# A nanobody against a DUF2493 protein, one side chain at a time

The target is a DUF2493 domain-containing protein, and the binder is a 117-residue nanobody. All structures and outcomes here come from a structure prediction model rather than experiment, so real binding may differ.

Target sequence: MSPRVLVCGGRKFNDRKLVYAALDKLYNSNYIGRMTIIEGGALGADRLAQDWANQAHIDVDLITCEAEWEKYGDSAGYRRNKDMADLKPDICLAFKGGRGTQNMIDICRERSIKVHTINWKYR

Starting nanobody: QLQLVESGGGLVQAGGSLRLSCTASGSSYVMGWFRQGPGKEREFVASIWSNGGAIYYVDSVKGRFTISRDNAKNTLYLQMNSLKSEDTAVYYCAAAIREGERNRLHWGKGTRVTVSS

Structure prediction before any mutation:
Amino acid sequence: MSPRVLVCGGRKFNDRKLVYAALDKLYNSNYIGRMTIIEGGALGADRLAQDWANQAHIDVDLITCEAEWEKYGDSAGYRRNKDMADLKPDICLAFKGGRGTQNMIDICRERSIKVHTINWKYR
Amino acid sequence: QLQLVESGGGLVQAGGSLRLSCTASGSSYVMGWFRQGPGKEREFVASIWSNGGAIYYVDSVKGRFTISRDNAKNTLYLQMNSLKSEDTAVYYCAAAIREGERNRLHWGKGTRVTVSS
Repeated sequence: MSPRVLVCGGRKFNDRKLVYAALDKLYNSNYIGRMTIIEGGALGADRLAQDWANQAHIDVDLITCEAEWEKYGDSAGYRRNKDMADLKPDICLAFKGGRGTQNMIDICRERSIKVHTINWKYR
Repeated sequence: QLQLVESGGGLVQAGGSLRLSCTASGSSYVMGWFRQGPGKEREFVASIWSNGGAIYYVDSVKGRFTISRDNAKNTLYLQMNSLKSEDTAVYYCAAAIREGERNRLHWGKGTRVTVSS
């Protein structure tokens, strides 16, 4: 089974080495030969995951789910998070973030999507 | 820029059937249907993935709705049988449309389904 990995984290999260190390570890685990990244199109962790996938190995696919800020205003990010969960990710890889990241984690847990929080602070 | 065009909505009596269609402008890894009933948030209805053919339904439509796709036509279908008043909603097509090495999630404008008793 090809893993579907949802990536989330703060809009100001900028630790490229941490994001790349976590994604490289998943990619290199011999888990499956093909991998899908789902991310929200925001800055920060989302952009770093996008950058990783764009430098990606042949067997990595990227799905970007953008929030509809003009249509829904303040609730757009939270609505986008529900849409991402509806793609049925196998795991959620969560980097440090704020209320939006916590919302994504909460949704994943409600739907029994495994959440792996990456809590590295010295970087 | 419109990349998903829905059709097939309408007024139907309870117990009846409708078939929704959605034509995408390009190939996609996943397509799906969502719906928004009066005063409700948009909810997931069904999805179908291109690789492996995985199909998912929300519990309330299992056994009544069937999702399918025609990859040659980039067209998604939803056969809706045994319709109930609670199925009344605007139905939205969604697809992750492939453009090079990136797939972006797109939404259609929706098609209205009204189920009368």

Residues are numbered sequentially along each chain, not by an antibody scheme.

The nanobody lays its CDR3 loop along a target strand. Binder N103 and L105 make backbone hydrogen bonds to that strand, N103 with target L62 and T64 and L105 with T64. Alongside, binder Y29 meets target D61, A96 rests on target I63, and W49 and Y56 both reach target R4. The framework faces a target helix, with binder F34 and F44 on D86 and W107 on D83. Salt bridges join binder E41 to target K82, R42 to target E68 and D83, and R104 to target E66.

Each trial makes one change in the nanobody and is compared with the parent, the best design up to that point. A change is carried forward only if it ranks better.

## 1. R102Q

R102, in CDR3, lies against target L62. With glutamine here, the design ranks worse than the parent. Q102 still touches L62 and adds a hydrogen bond to target T64, so the contacts do not explain the drop. Possibly a positive charge is useful near this acidic stretch of the target.

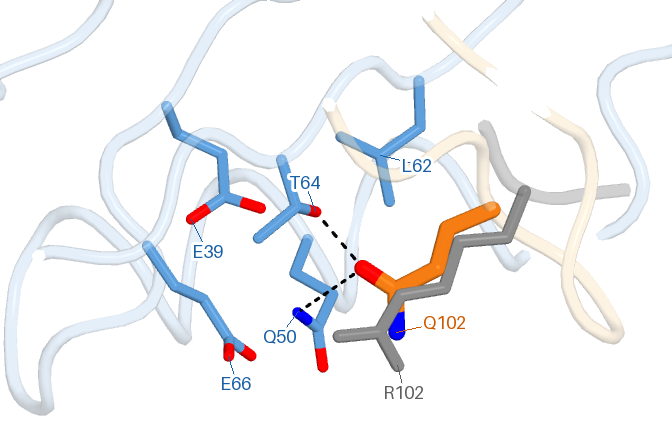
R102Q, with the old side chain in gray, the new one in orange, and target residues including Q50, L62, T64 and E66 in blue. In every panel, a dashed line is a polar contact in that particular model; a bond that most other predictions lack is treated as absent in the text.

## 2. R104V

R104 sits between the two strand-pairing residues and forms a salt bridge with target E66. The valine variant is superior by the score and becomes the parent. The salt bridge is gone, and V104 only grazes target T64 and E66. The benefit may be conformational, since valine favors the extended backbone that strand pairing requires.

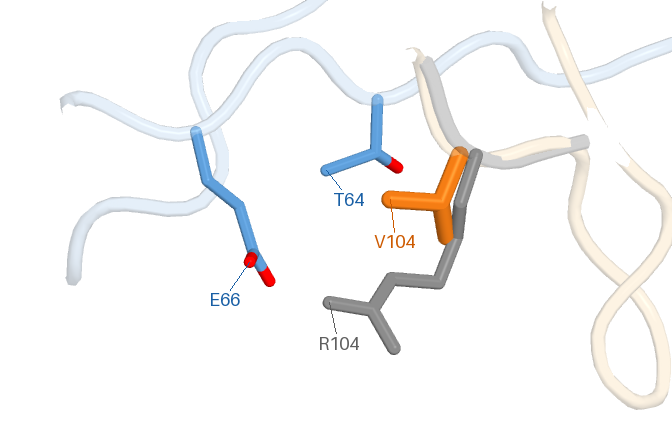
R104V beside target T64 and E66.

## 3. E101S

E101, earlier in CDR3, makes only glancing contact with N54 on a target helix. Serine ranks far worse, and the model can no longer place the nanobody reliably. So slight a contact does not account for this. The glutamate may help shape the loop.

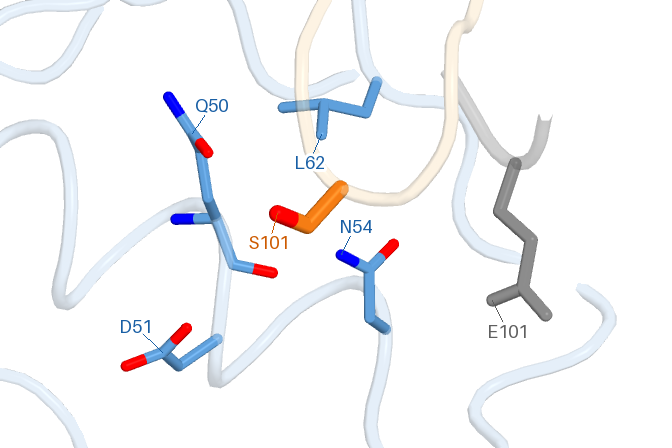
E101S laid onto the parent's pose, near target Q50, D51, N54 and L62.

## 4. W49K

W49, at the start of CDR2, covers a patch formed by target R4, I63 and L87. Putting lysine in its place gives a far inferior design by the score, with no dependable arrangement of the complex. A flexible, charged chain is probably a poor cover for two hydrophobic residues, particularly next to an arginine.

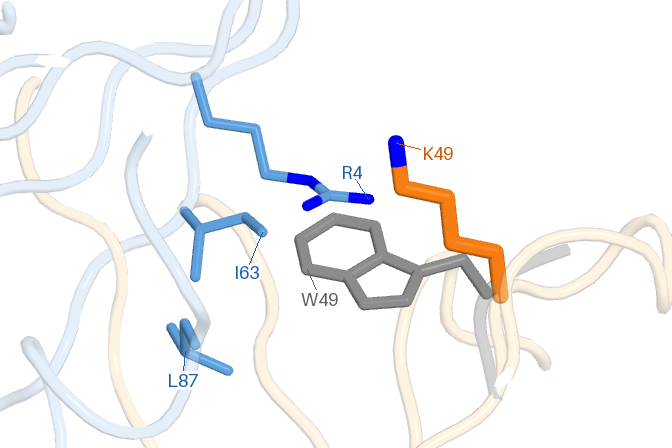
W49K superimposed on the parent's pose, with target R4, I63 and L87.

## 5. N103Y

Besides pairing its backbone with target L62 and T64, N103 makes a further hydrogen bond to the L62 backbone and touches target I63. Tyrosine ranks far better, and the change is kept.

Y103 gives up the extra hydrogen bond but preserves the pairing, and it lies across both D61 and I63, which project from the same face of the target strand. A broad ring probably covers that face more fully than asparagine can. Nearby, binder Y29 gains contact with target T36, and R102 gains a hydrogen bond to target T64.

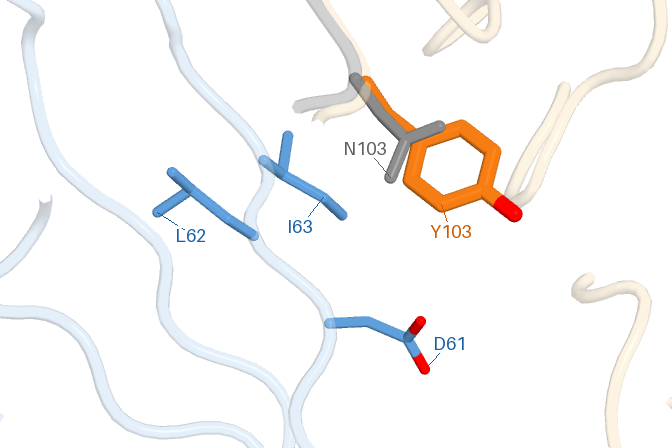
N103Y against target D61, L62 and I63.

## 6. Y56N

Y56, just past CDR2, hydrogen-bonds to target R4 and leans on both R4 and K88. By the score, asparagine is far inferior. N56 retains only the K88 contact, presumably because it is too short to reach the arginine.

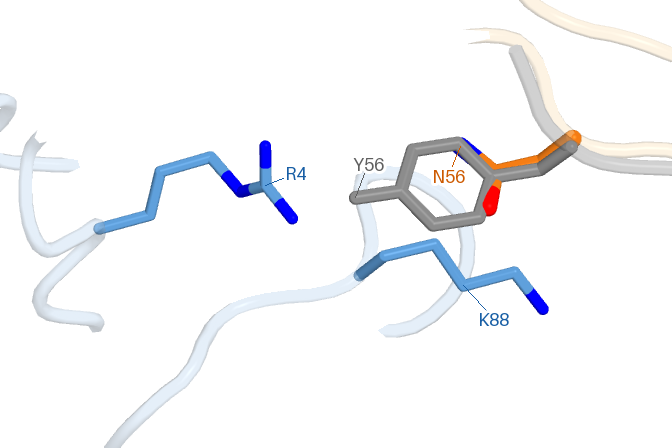
Y56N with target R4 and K88.

## 7. R102Q

In the present parent, R102 touches target L62 and T64, hydrogen-bonds to T64 and forms a salt bridge with E66. Glutamine ranks worse in this setting too. It holds on to L62 and hydrogen-bonds to target Q50 and T64, but cannot make the salt bridge. That bridge was absent from the parent in trial 1, so a general preference for positive charge fits both results better than the loss of one ion pair.

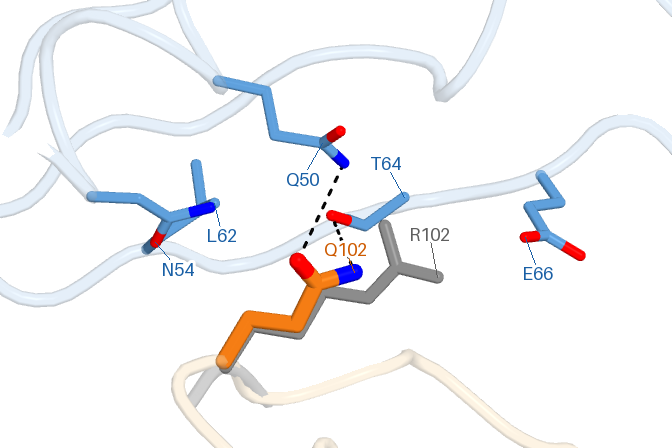
R102Q among target Q50, N54, L62, T64 and E66.

## 8. Y56L

Leucine replaces the tyrosine that spans target R4 and K88, offering a hydrophobic side chain with no ring or hydroxyl. The variant ranks far worse. L56 touches K88 but not R4, and binder F44 loses its contact with target D86. Hydrophobic character alone does not seem to replace the hold on R4.

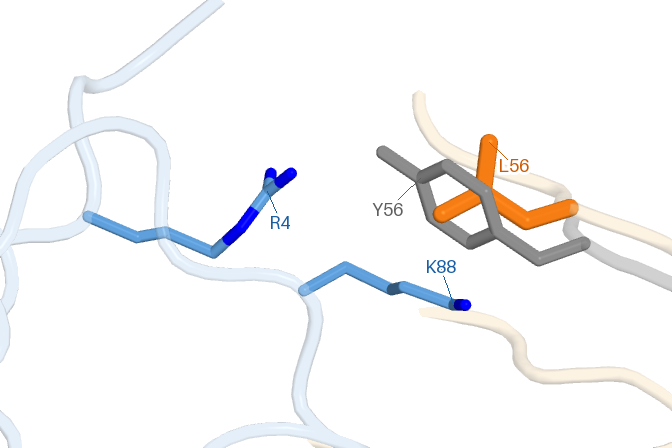
Y56L next to target R4 and K88.

## 9. W49E

This change puts an acid where tryptophan lies over target R4, I63 and L87. The result is far inferior to the parent by the score. E49 does form a salt bridge with R4, but it leaves I63 and L87, and binder Y56 loses its hydrogen bond to R4. The ion pair apparently cannot repay those losses.

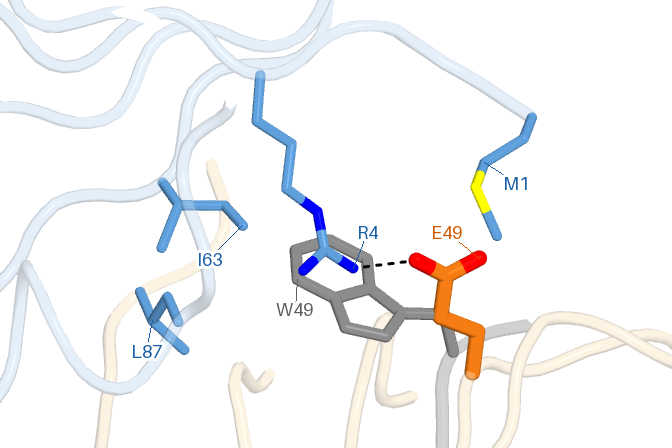
W49E with target M1, R4, I63 and L87.

## 10. Y56D

Aspartate takes the place of Y56, whose target partners R4 and K88 are both basic. It ranks worse than the parent. Like asparagine and leucine, it touches only K88, yet the penalty is smaller. Its negative charge may offer some compensation in these positive surroundings, although no salt bridge appears.

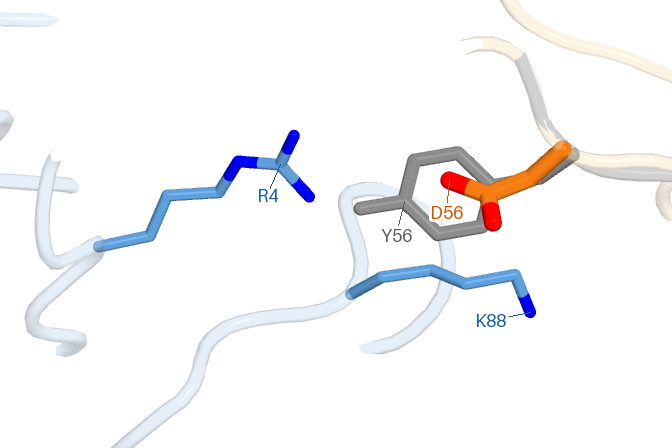
Y56D alongside target R4 and K88.

## 11. V104T

V104 only brushes target T64, and threonine keeps its branched shape while exchanging a methyl for a hydroxyl. The variant is inferior by the score. T104 makes the same faint contact, but binder R102 loses its hydrogen bond to T64. Threonine also favors strands, so backbone preference cannot be all of valine's advantage. A small nonpolar group may set up the neighboring loop more favorably.

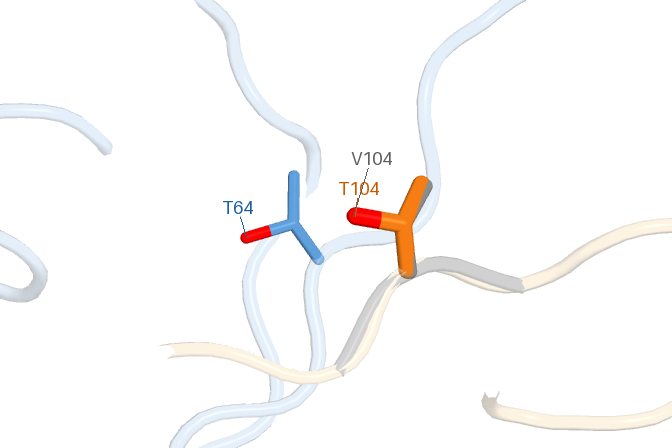
V104T beside target T64.

## 12. W49Y

Here a smaller aromatic residue replaces the tryptophan on target R4, I63 and L87. The design ranks far worse. Y49 stays against R4 and hydrogen-bonds to the backbone of L87, but no longer nestles against I63 or L87. In this parent, the reduced hydrophobic cover is a plausible cost.

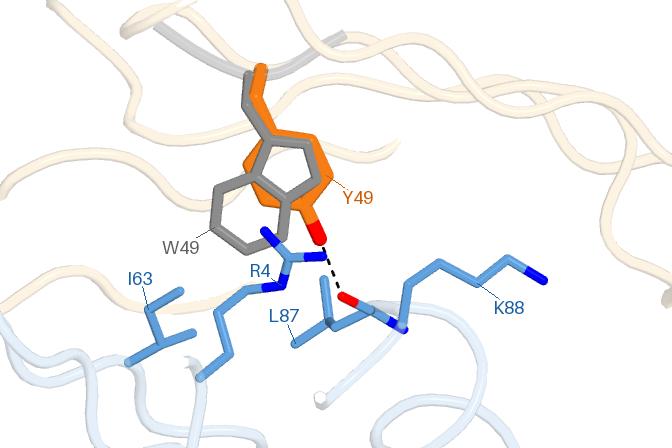
W49Y with target R4, I63, L87 and K88.

## 13. Y29L

Y29, in CDR1, now hydrogen-bonds to target T36 and D61 and lies against both, as well as I63. Leucine ranks better and is carried forward. L29 keeps the contacts with D61 and I63 without either hydrogen bond. Those bonds may have been worth little in competition with water, and a smaller side chain may fit more easily now that binder Y103 uses the same target residues.

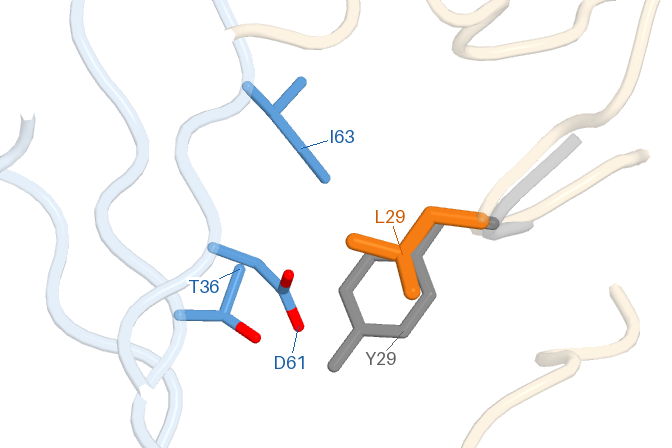
Y29L facing target T36, D61 and I63.

## 14. L105N

L105 pairs its backbone with target T64 and rests its side chain on target C65. With asparagine, similar in size but polar, the design is far inferior by the score, and its position on the target becomes uncertain. Asparagine could in principle make the same backbone bond, which suggests that the nonpolar side chain helps anchor this end of the pairing.

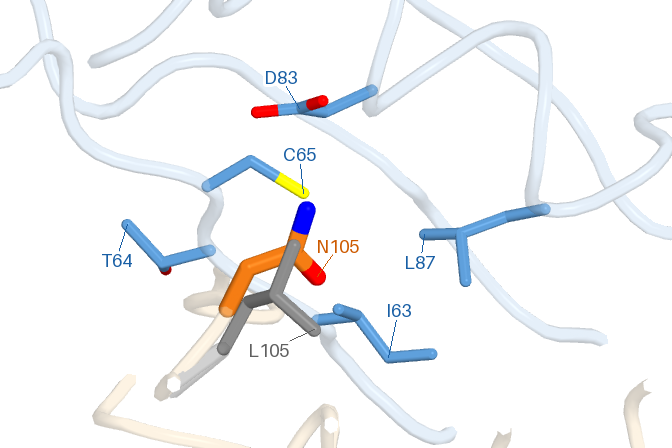
L105N overlaid on the parent's pose, with target I63, T64, C65, D83 and L87.

## 15. W49Y

W49 still covers target R4, I63 and L87, and tyrosine now replaces it in a parent carrying L29. The two designs rank about the same, so tryptophan stays. As in trial 12, Y49 touches R4 and hydrogen-bonds to the L87 backbone, so its contacts do not explain the different outcome. The parents differ only at position 29, which implies that the cost of a smaller ring depends on that residue, another partner of target I63.

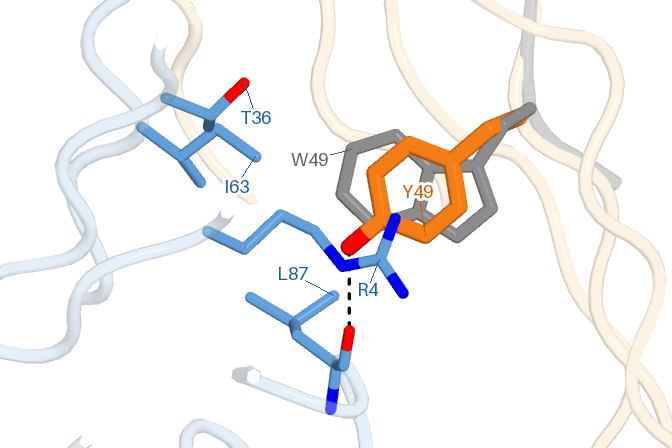
W49Y near target R4, T36, I63 and L87.

## 16. W49D

Aspartate brings a short acidic side chain to the tryptophan's site on target R4, I63 and L87. This ranks far worse than the parent. D49 makes a salt bridge with R4 but reaches neither hydrophobic residue, and binder Y56 loses both its hydrogen bond and its packing with R4. As with glutamate, the acid seems to engage the arginine at the expense of Y56.

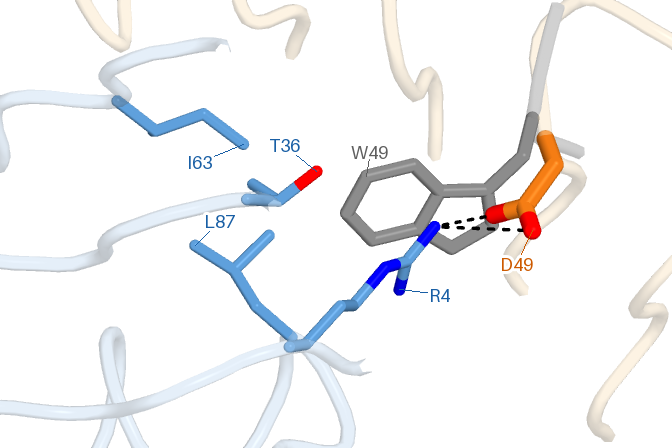
W49D with target R4, T36, I63 and L87.

## 17. Y103I

Y103 lies over target D61 and I63 while its backbone pairs with L62 and T64. Isoleucine proves far inferior by the score. Of those contacts, only the backbone bond to T64 survives, and binder R102 loses its contact with L62 and its hydrogen bond to T64. A hydrophobic, strand-favoring residue is evidently not enough, and the flat ring probably helps seat the whole segment.

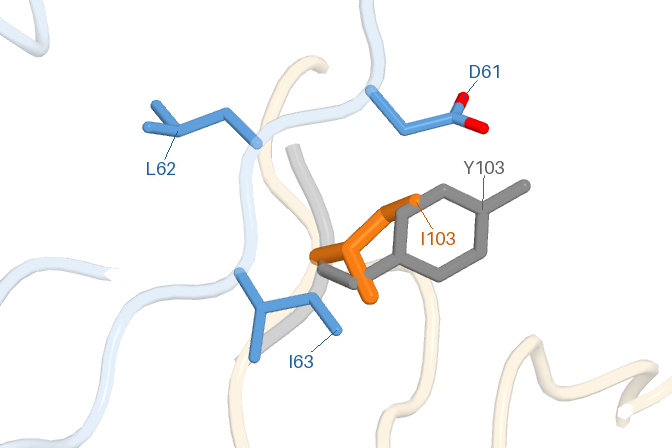
Y103I against target D61, L62 and I63.

## 18. N51S

N51, in CDR2, sits at the rim of the interface, just within reach of target S2, T36 and D61. Serine leaves the ranking essentially unchanged and is not adopted. S51 has no consistent target partner, which fits a position that contributes little with either residue.

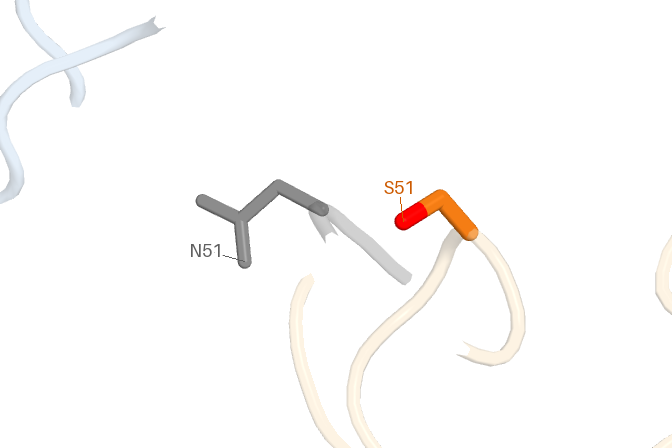
N51S, with the parent laid onto the variant's pose and no target residue near enough to draw.

## The final design

The best design carries Y29L, N103Y and R104V. It ranks far better than the start, and its interface is predicted with confidence. Of the three steps, N103Y gives the largest gain.

Final nanobody: QLQLVESGGGLVQAGGSLRLSCTASGSSLVMGWFRQGPGKEREFVASIWSNGGAIYYVDSVKGRFTISRDNAKNTLYLQMNSLKSEDTAVYYCAAAIREGERYVLHWGKGTRVTVSS

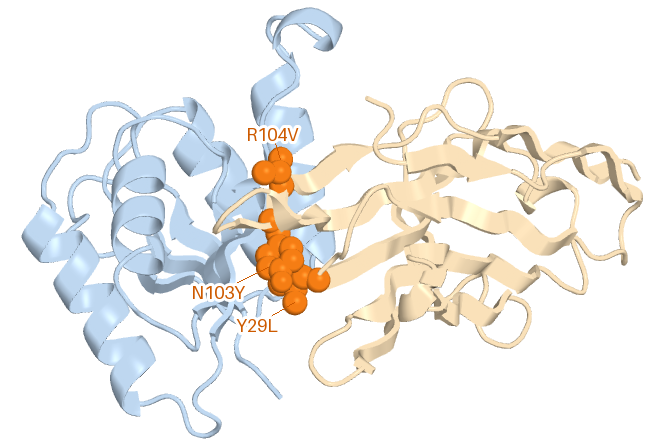
The final complex, with the target in pale blue, the nanobody in pale orange and the side chains that differ from the start as orange spheres.

## What this target wants from a binder

The predictions favor a binder that pairs its backbone with target L62 and T64 and covers the surface around target I63. In CDR3, that means tyrosine at 103, over target D61 and I63, and leucine at 105, on target C65. Between them, valine is preferred to arginine or threonine. Arginine at 102 is preferred to glutamine, and glutamate at 101 to serine, although 101 hardly meets the target.

Beside the strand, the model favors leucine at binder 29 and aromatic residues around target R4. Tryptophan is the dependable choice at binder 49, where tyrosine matches it only with L29 present. At binder 56, tyrosine alone among the residues tried spans target R4 and K88. Binder F34, R42, F44 and W107 still meet the target helix at K82, D83 and D86, though no trial tests them.

The changes to avoid, by these predictions, are charged residues at 49, smaller nonaromatic residues at 56 and 103, and a polar replacement such as asparagine at 105. A new salt bridge or hydrogen bond is not by itself a reason to expect tighter binding here, as several variants gain one and still rank worse.